Interviewer: What surface does the binder cover on its target, the sporulation protein YabP from a Clostridiales bacterium? Here are the sequences.

Target: MNTENIKEHSISLKDRSKAALSGILSIDGFDENNIVMRTCNGGLTIQGSGLHIDRFDSVTGDMTISGTVDAIVYFEVRKSGKKTLFGGKRG

Starting minibinder: SIEEEIDELIFLVRELYREGKIPESMYNYLIRRLRRVRENGADPEEFEKVKRRVYTVIDLYVYQNQ

Here is the predicted structure of the unmutated complex.
């Protein structure tokens, strides 16, 4: 939720294992390999292994993640919304 | 049984959403994962992974928001 004109997004990654993020608006989904989020600068997927969201303050947009980070991937969020990256119901 | 635990977690997640404690996106995400585990034969290893996701969401949105 954008409760304070959050305008900047950042990632600080230490040793590919600890990430401090800002400008995070919401979490779409997550598991040990992928964390999919919305930021004030677009969609963001962090890919890796053993990933865990340690903290998320939805008011300030601050988040911390631990695990092993393999990739940081930005994607465009469409007007009609984004399809879920963590598959919906099957069957 | 694992199926009973799945159903109990579904009930908990629904209650958290009804109480306004977790957002719709996390409600939808968690319910989909729990239903999928049940539909896939309630595999214990898959269930443990989904259970950790439920607990993570509760920690992030309920306990840390305290």
């Amino acid at each position: 939720m954008n409760t304070e004109n959050i305008k900047e997004h950042s990632i600080s990654l230490k040793d590919r294992s600890k990430a401090a993020l800002s400008g995070i608006l919401s979490i779409d989904g997550f598991d040990e390999n992928n964390i999919v989020m919305r930021t004030c600068n677009g969609g963001l997927t962090i890919q890796g292994s053993g990933l865990h969201i340690d903290r998320f303050d939805s008011v300030t947009g601050d988040m911390t993640i631990s695990g092993t980070v393999d990739a940081i991937v930005y994607f465009e969020v469409r007007k009609s919304g984004k399809k879920t990256l963590f598959g919906g119901k099957r069957g | 049984s694992i199926e009973e635990e799945i159903d109990e977690l579904i009930f908990l997640v629904r209650e958290l959403y009804r109480e306004g404690k977790i957002p719709e996106s996390m409600y939808n995400y968690l319910i989909r994962r729990l239903r999928r585990v049940r539909e896939n034969g309630a595999d214990p290893e898959e269930f443990e992974k989904v259970k950790r996701r439920v607990y993570t969401v509760i920690d992030l949105y309920v306990y840390q928001n305290q």

Designer: Its second and third helices lie across two target strand segments, I27 to D31 and H52 to F56, and reach F86 in a loop. The surface mixes hydrophobic side chains, charges and exposed backbone. All structures and binding outcomes here are computed, not measured.

Interviewer: Do the binder substitutions Y61W and Q64G strengthen or weaken the complex?

Designer: They are predicted to weaken it greatly. The tryptophan meets target I27 instead of F56, and glycine, in the loop after helix 3, loses glutamine's contact with target R55 and hydrogen bond to the D54 backbone. Either could be responsible.

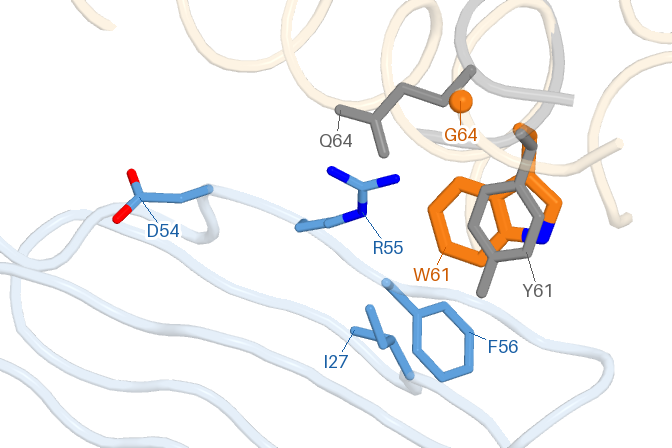
Y61W and Q64G near target I27, D54, R55 and F56, with old side chains gray, new ones orange and target residues blue. The close-ups each come from a single predicted structure, whose polar contacts are dashed; the description keeps to bonds found in a majority of the models.

Interviewer: Do R36P and L60Y leave affinity intact?

Designer: No, predicted affinity drops sharply, and the binder cannot be placed reliably. Tyrosine may be too bulky where L60 rests against target I53, R55 and F56. Binder R36 has no lasting target contact, but proline could disrupt helix 2.

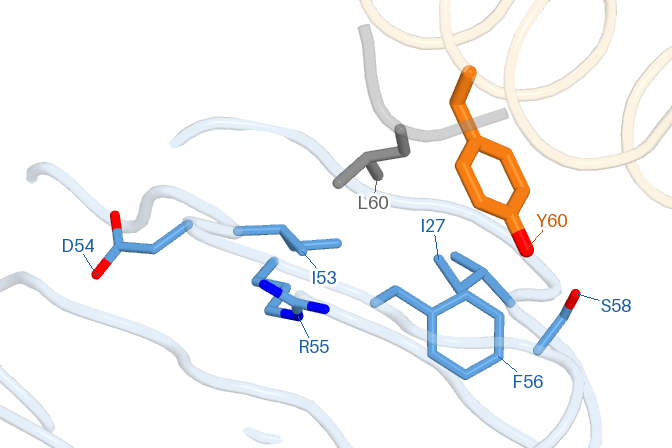
L60Y beside target I53, R55 and F56.

Interviewer: What should E39W with V57M do to target engagement?

Designer: Probably weaken it. Position 39 stays off the target. In helix 3, valine sits against target F30, whereas methionine only grazes it. Binder M26 gains contact with that ring, apparently without compensating.

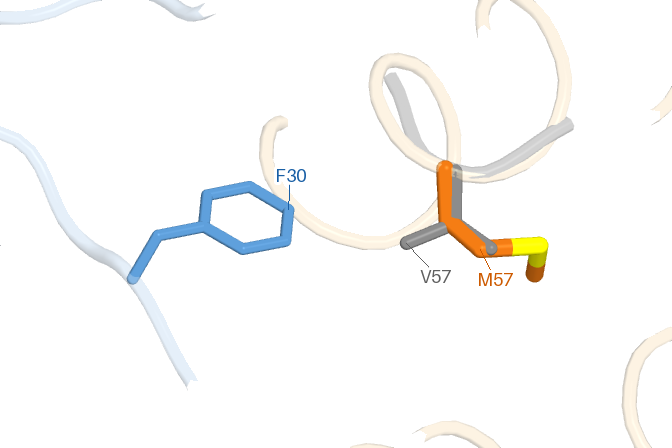
V57M beside target F30.

Interviewer: Is E39D with Q64E a gain-of-binding variant?

Designer: No, it loses predicted binding. Position 39 again makes no contact, while glutamate loses glutamine's hold on target D54 and R55. Despite its similar shape, it lacks the amide that can donate a hydrogen bond to backbone.

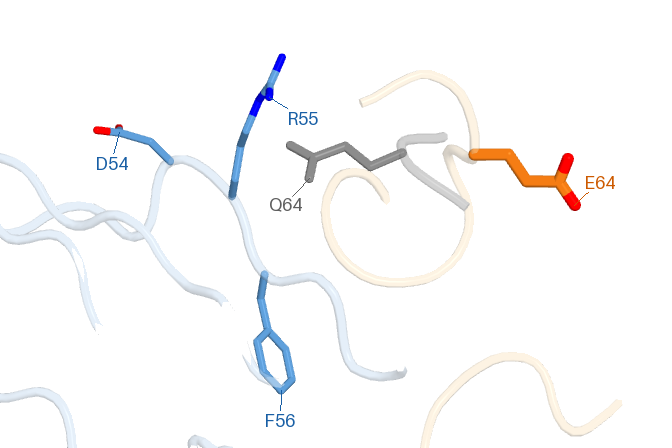
Q64E near target D54, R55 and F56.

Interviewer: True or false: Y29A with R53N makes a weaker binder.

Designer: True, far weaker in the prediction, with no dependable placement. Binder Y29 covers target G29, F30 and F86, binder R53 lies against F30 and D31, and both hydrogen-bond to the F30 backbone. The shorter replacements probably cannot reach.

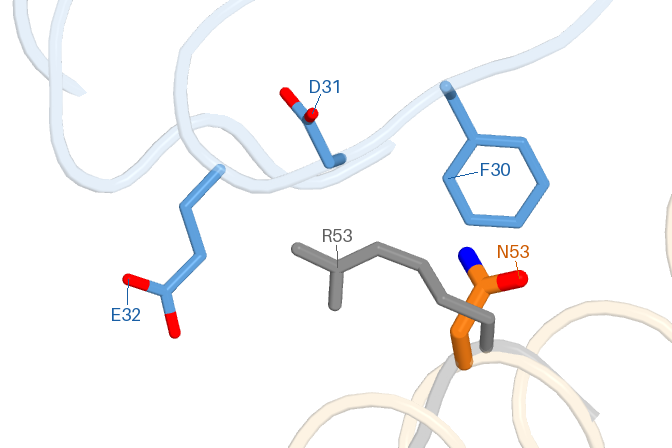
R53N, overlaid on the earlier design's pose, near target F30, D31 and E32.

Interviewer: Do N28D and Y61F strengthen or weaken the complex?

Designer: They strengthen the modelled complex, and this becomes the working design. Tyrosine contacts target F56, while phenylalanine reaches both I27 and F56, plausibly because a ring without a hydroxyl suits that hydrophobic patch. Position 28 has no steady contact either way, but may still contribute.

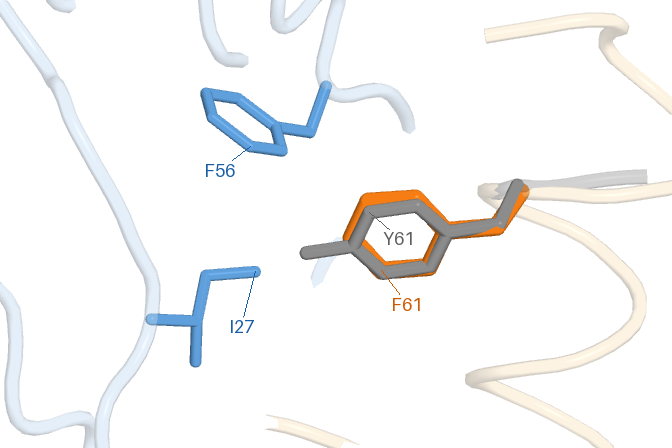
Y61F beside target I27 and F56.

Interviewer: Do M26L and R53Q leave its affinity intact?

Designer: Yes, predicted affinity is about the same, so neither is kept. At 26, leucine retains target I27 and trades D28 for F30. At 53, glutamine loses arginine's salt bridge to target D31 but preserves the F30 contact and backbone hydrogen bond.

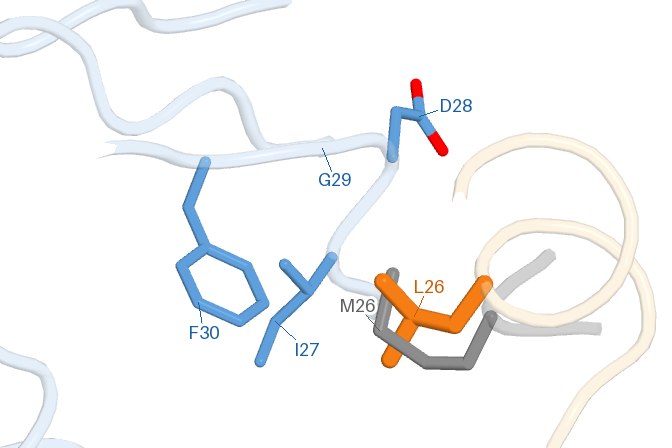
M26L near target I27, D28 and F30.

Interviewer: What consequence do you expect from S25D and T56M?

Designer: Probably much weaker engagement, with the binder's position left uncertain. Binder S25 hydrogen-bonds to the target I27 backbone, and aspartate would bring negative charge near target D28. Methionine may also crowd target F30, where the compact T56 fits.

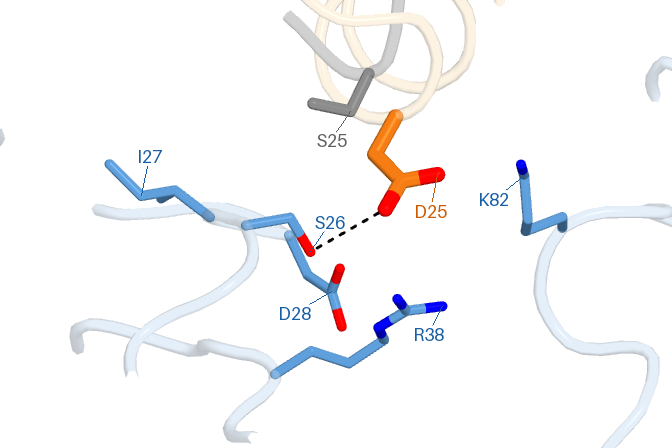
S25D near target S26, I27 and D28.

Interviewer: Should L60W count as a gain of binding?

Designer: No, the predicted loss is large, and no convincing arrangement emerges. Leucine nestles against target I53 and R55. Together with the tyrosine trial, this single substitution suggests there is little room for an aromatic ring.

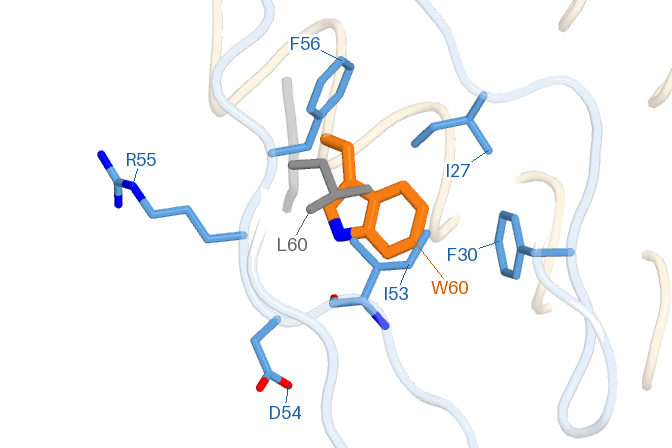
L60W beside target I53, D54 and R55.

Interviewer: True or false: M26F with Q64V weakens binding.

Designer: True, greatly, according to the prediction. Phenylalanine touches target I27, F30 and F56, where methionine touches I27 and D28, but the binder shifts and valine loses the links to target D54 and R55. Wider hydrophobic contact need not mean a better fit.

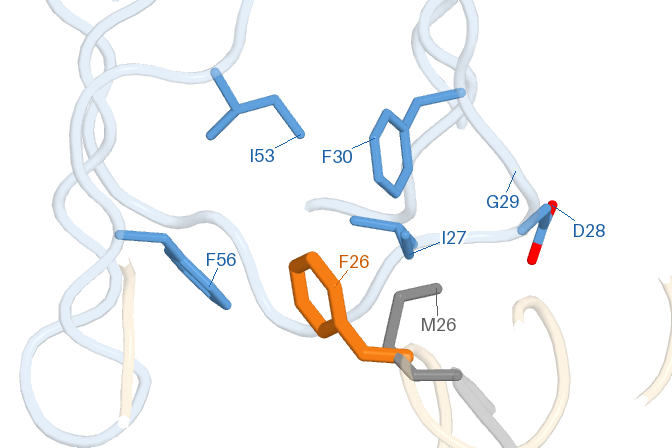
M26F among target I27, F30 and F56.

Interviewer: Does F61L strengthen or weaken the complex?

Designer: It is predicted to weaken it severely, leaving the binder without a trustworthy placement. Leucine is hydrophobic too, but probably lacks the reach and flat face that let phenylalanine span target I27 and F56.

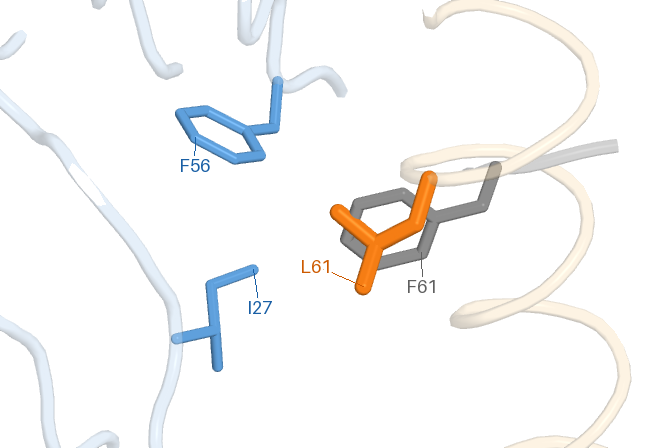
F61L beside target I27 and F56.

Interviewer: Does Q64W leave affinity intact?

Designer: No, computed affinity falls steeply. Tryptophan keeps neither the hydrogen bond to target D54 nor the contact with R55. Glycine, glutamate and valine lose these too, which points to a need for glutamine's slender shape and amide.

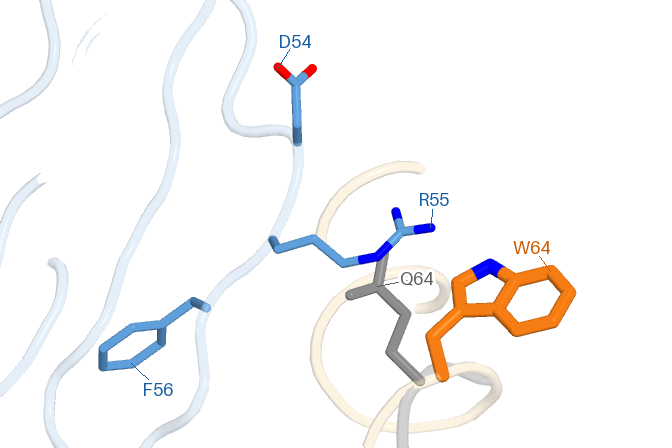
Q64W near target D54, R55 and F56.

Interviewer: What should R32Y with T56L do to engagement?

Designer: Probably weaken it considerably. Tyrosine gives up binder R32's faint contact with target F86. Yet leucine keeps target F30 and adds H52, and binder R53 gains a salt bridge to target E32. The contacts don't explain so large a loss.

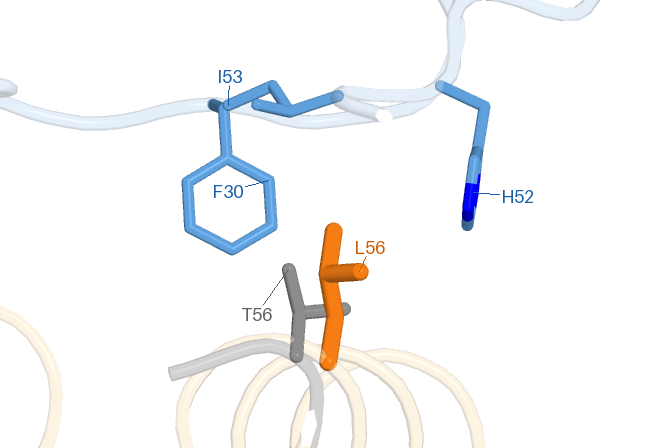
T56L beside target F30, H52 and I53.

Interviewer: Is M26Q a gain-of-binding variant?

Designer: No, it loses much of its predicted binding, and where it sits becomes unclear. Methionine lies against target I27 and D28. Glutamine is similar in length, so the likely problem is a polar amide beside hydrophobic I27.

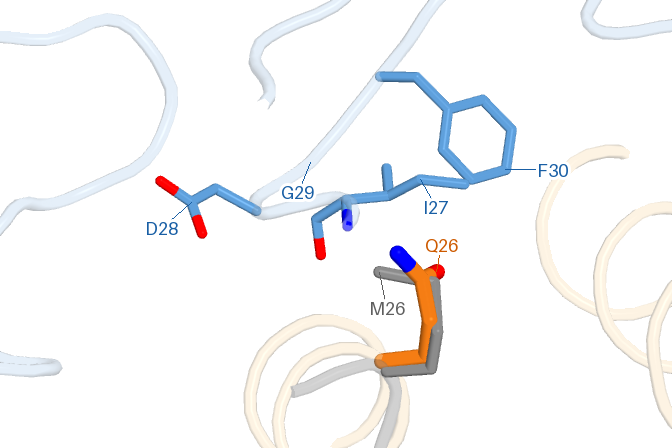
M26Q, overlaid on the earlier design's pose, near target I27, D28 and F30.

Interviewer: True or false: R36D with R53Q makes a weaker binder.

Designer: False, it is predicted to bind more strongly, and becomes the working design. Glutamine again keeps the hydrogen bond and contact with target F30 while losing the D31 salt bridge, and binder M26 now touches F30. Position 36 stays off the target. R53Q brings no gain alongside M26L, so its partner may matter, but neither substitution is tested alone.

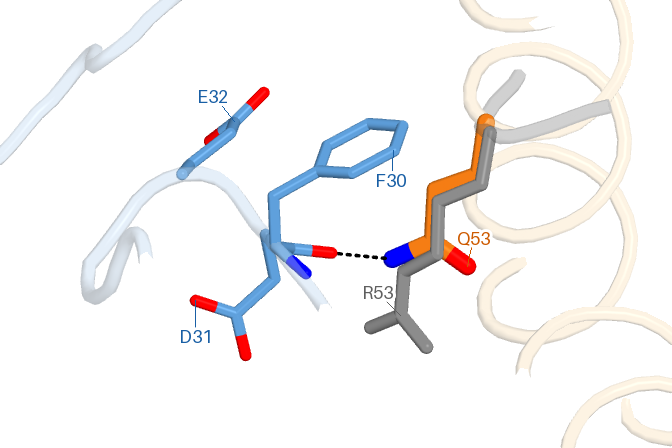
R53Q near target F30, D31 and E32.

Interviewer: Does Y29F strengthen or weaken the complex?

Designer: It strengthens the predicted complex and is kept. The ring still covers target G29, F30 and F86, though the hydrogen bond to the F30 backbone disappears and binder M26 loses contact with target D28 and F30. Lost contacts don't explain a gain, but perhaps burying the hydroxyl costs more than its bond repays.

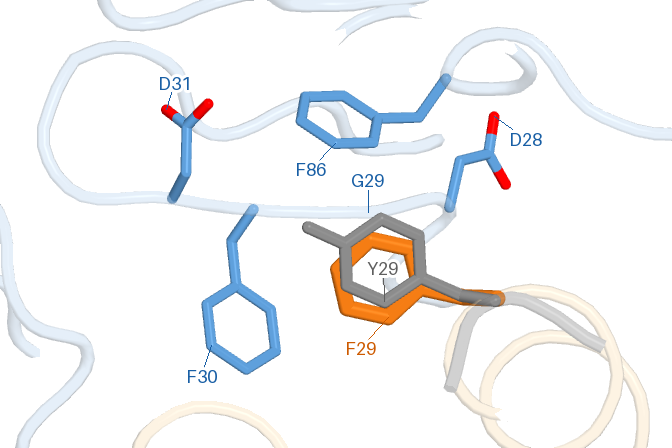
Y29F beside target G29, F30 and F86.

Interviewer: Which design comes out best overall?

Designer: That last one, carrying N28D, Y29F, R36D, R53Q and Y61F. It is predicted to bind far better than the starting design, with a confidently modelled interface that includes a salt bridge from binder R52 to target E32.

Final sequence: SIEEEIDELIFLVRELYREGKIPESMYDFLIRRLRDVRENGADPEEFEKVKRQVYTVIDLFVYQNQ

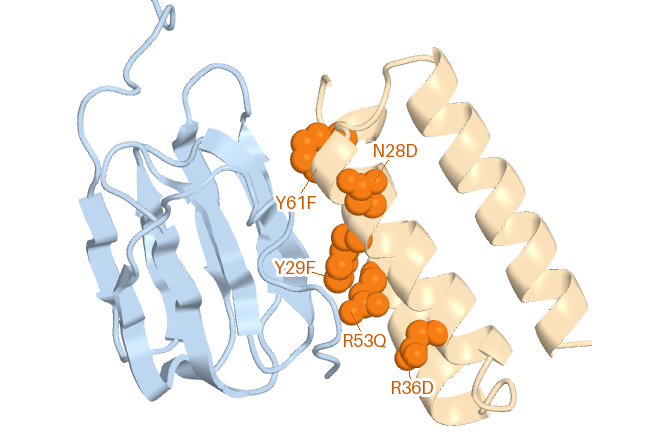
The final complex, with the target pale blue, the binder pale orange and side chains that differ from the start as orange spheres.

Interviewer: So what does this target want from a binder?

Designer: The predictions favor closely fitted hydrophobic side chains: phenylalanine at binder position 29 over target G29, F30 and F86, another at 61 across I27 and F56, leucine at 60 against I53 and R55, and methionine or perhaps leucine at 26 beside I27. Compact T56 and V57 appear to suit target F30.

Around these, they favor neutral polar side chains that hydrogen-bond to target backbone: S25 to I27, Q53 to F30 and Q64 to D54. The salt bridge to target D31 seems dispensable.

Single substitutions argue against tryptophan at 60 or 64, leucine at 61 and glutamine at 26. Paired ones caution, less conclusively, against acids at 25 or 64, larger side chains at 56 or 57, shortening 29 and 53 together, and proline within helix 2.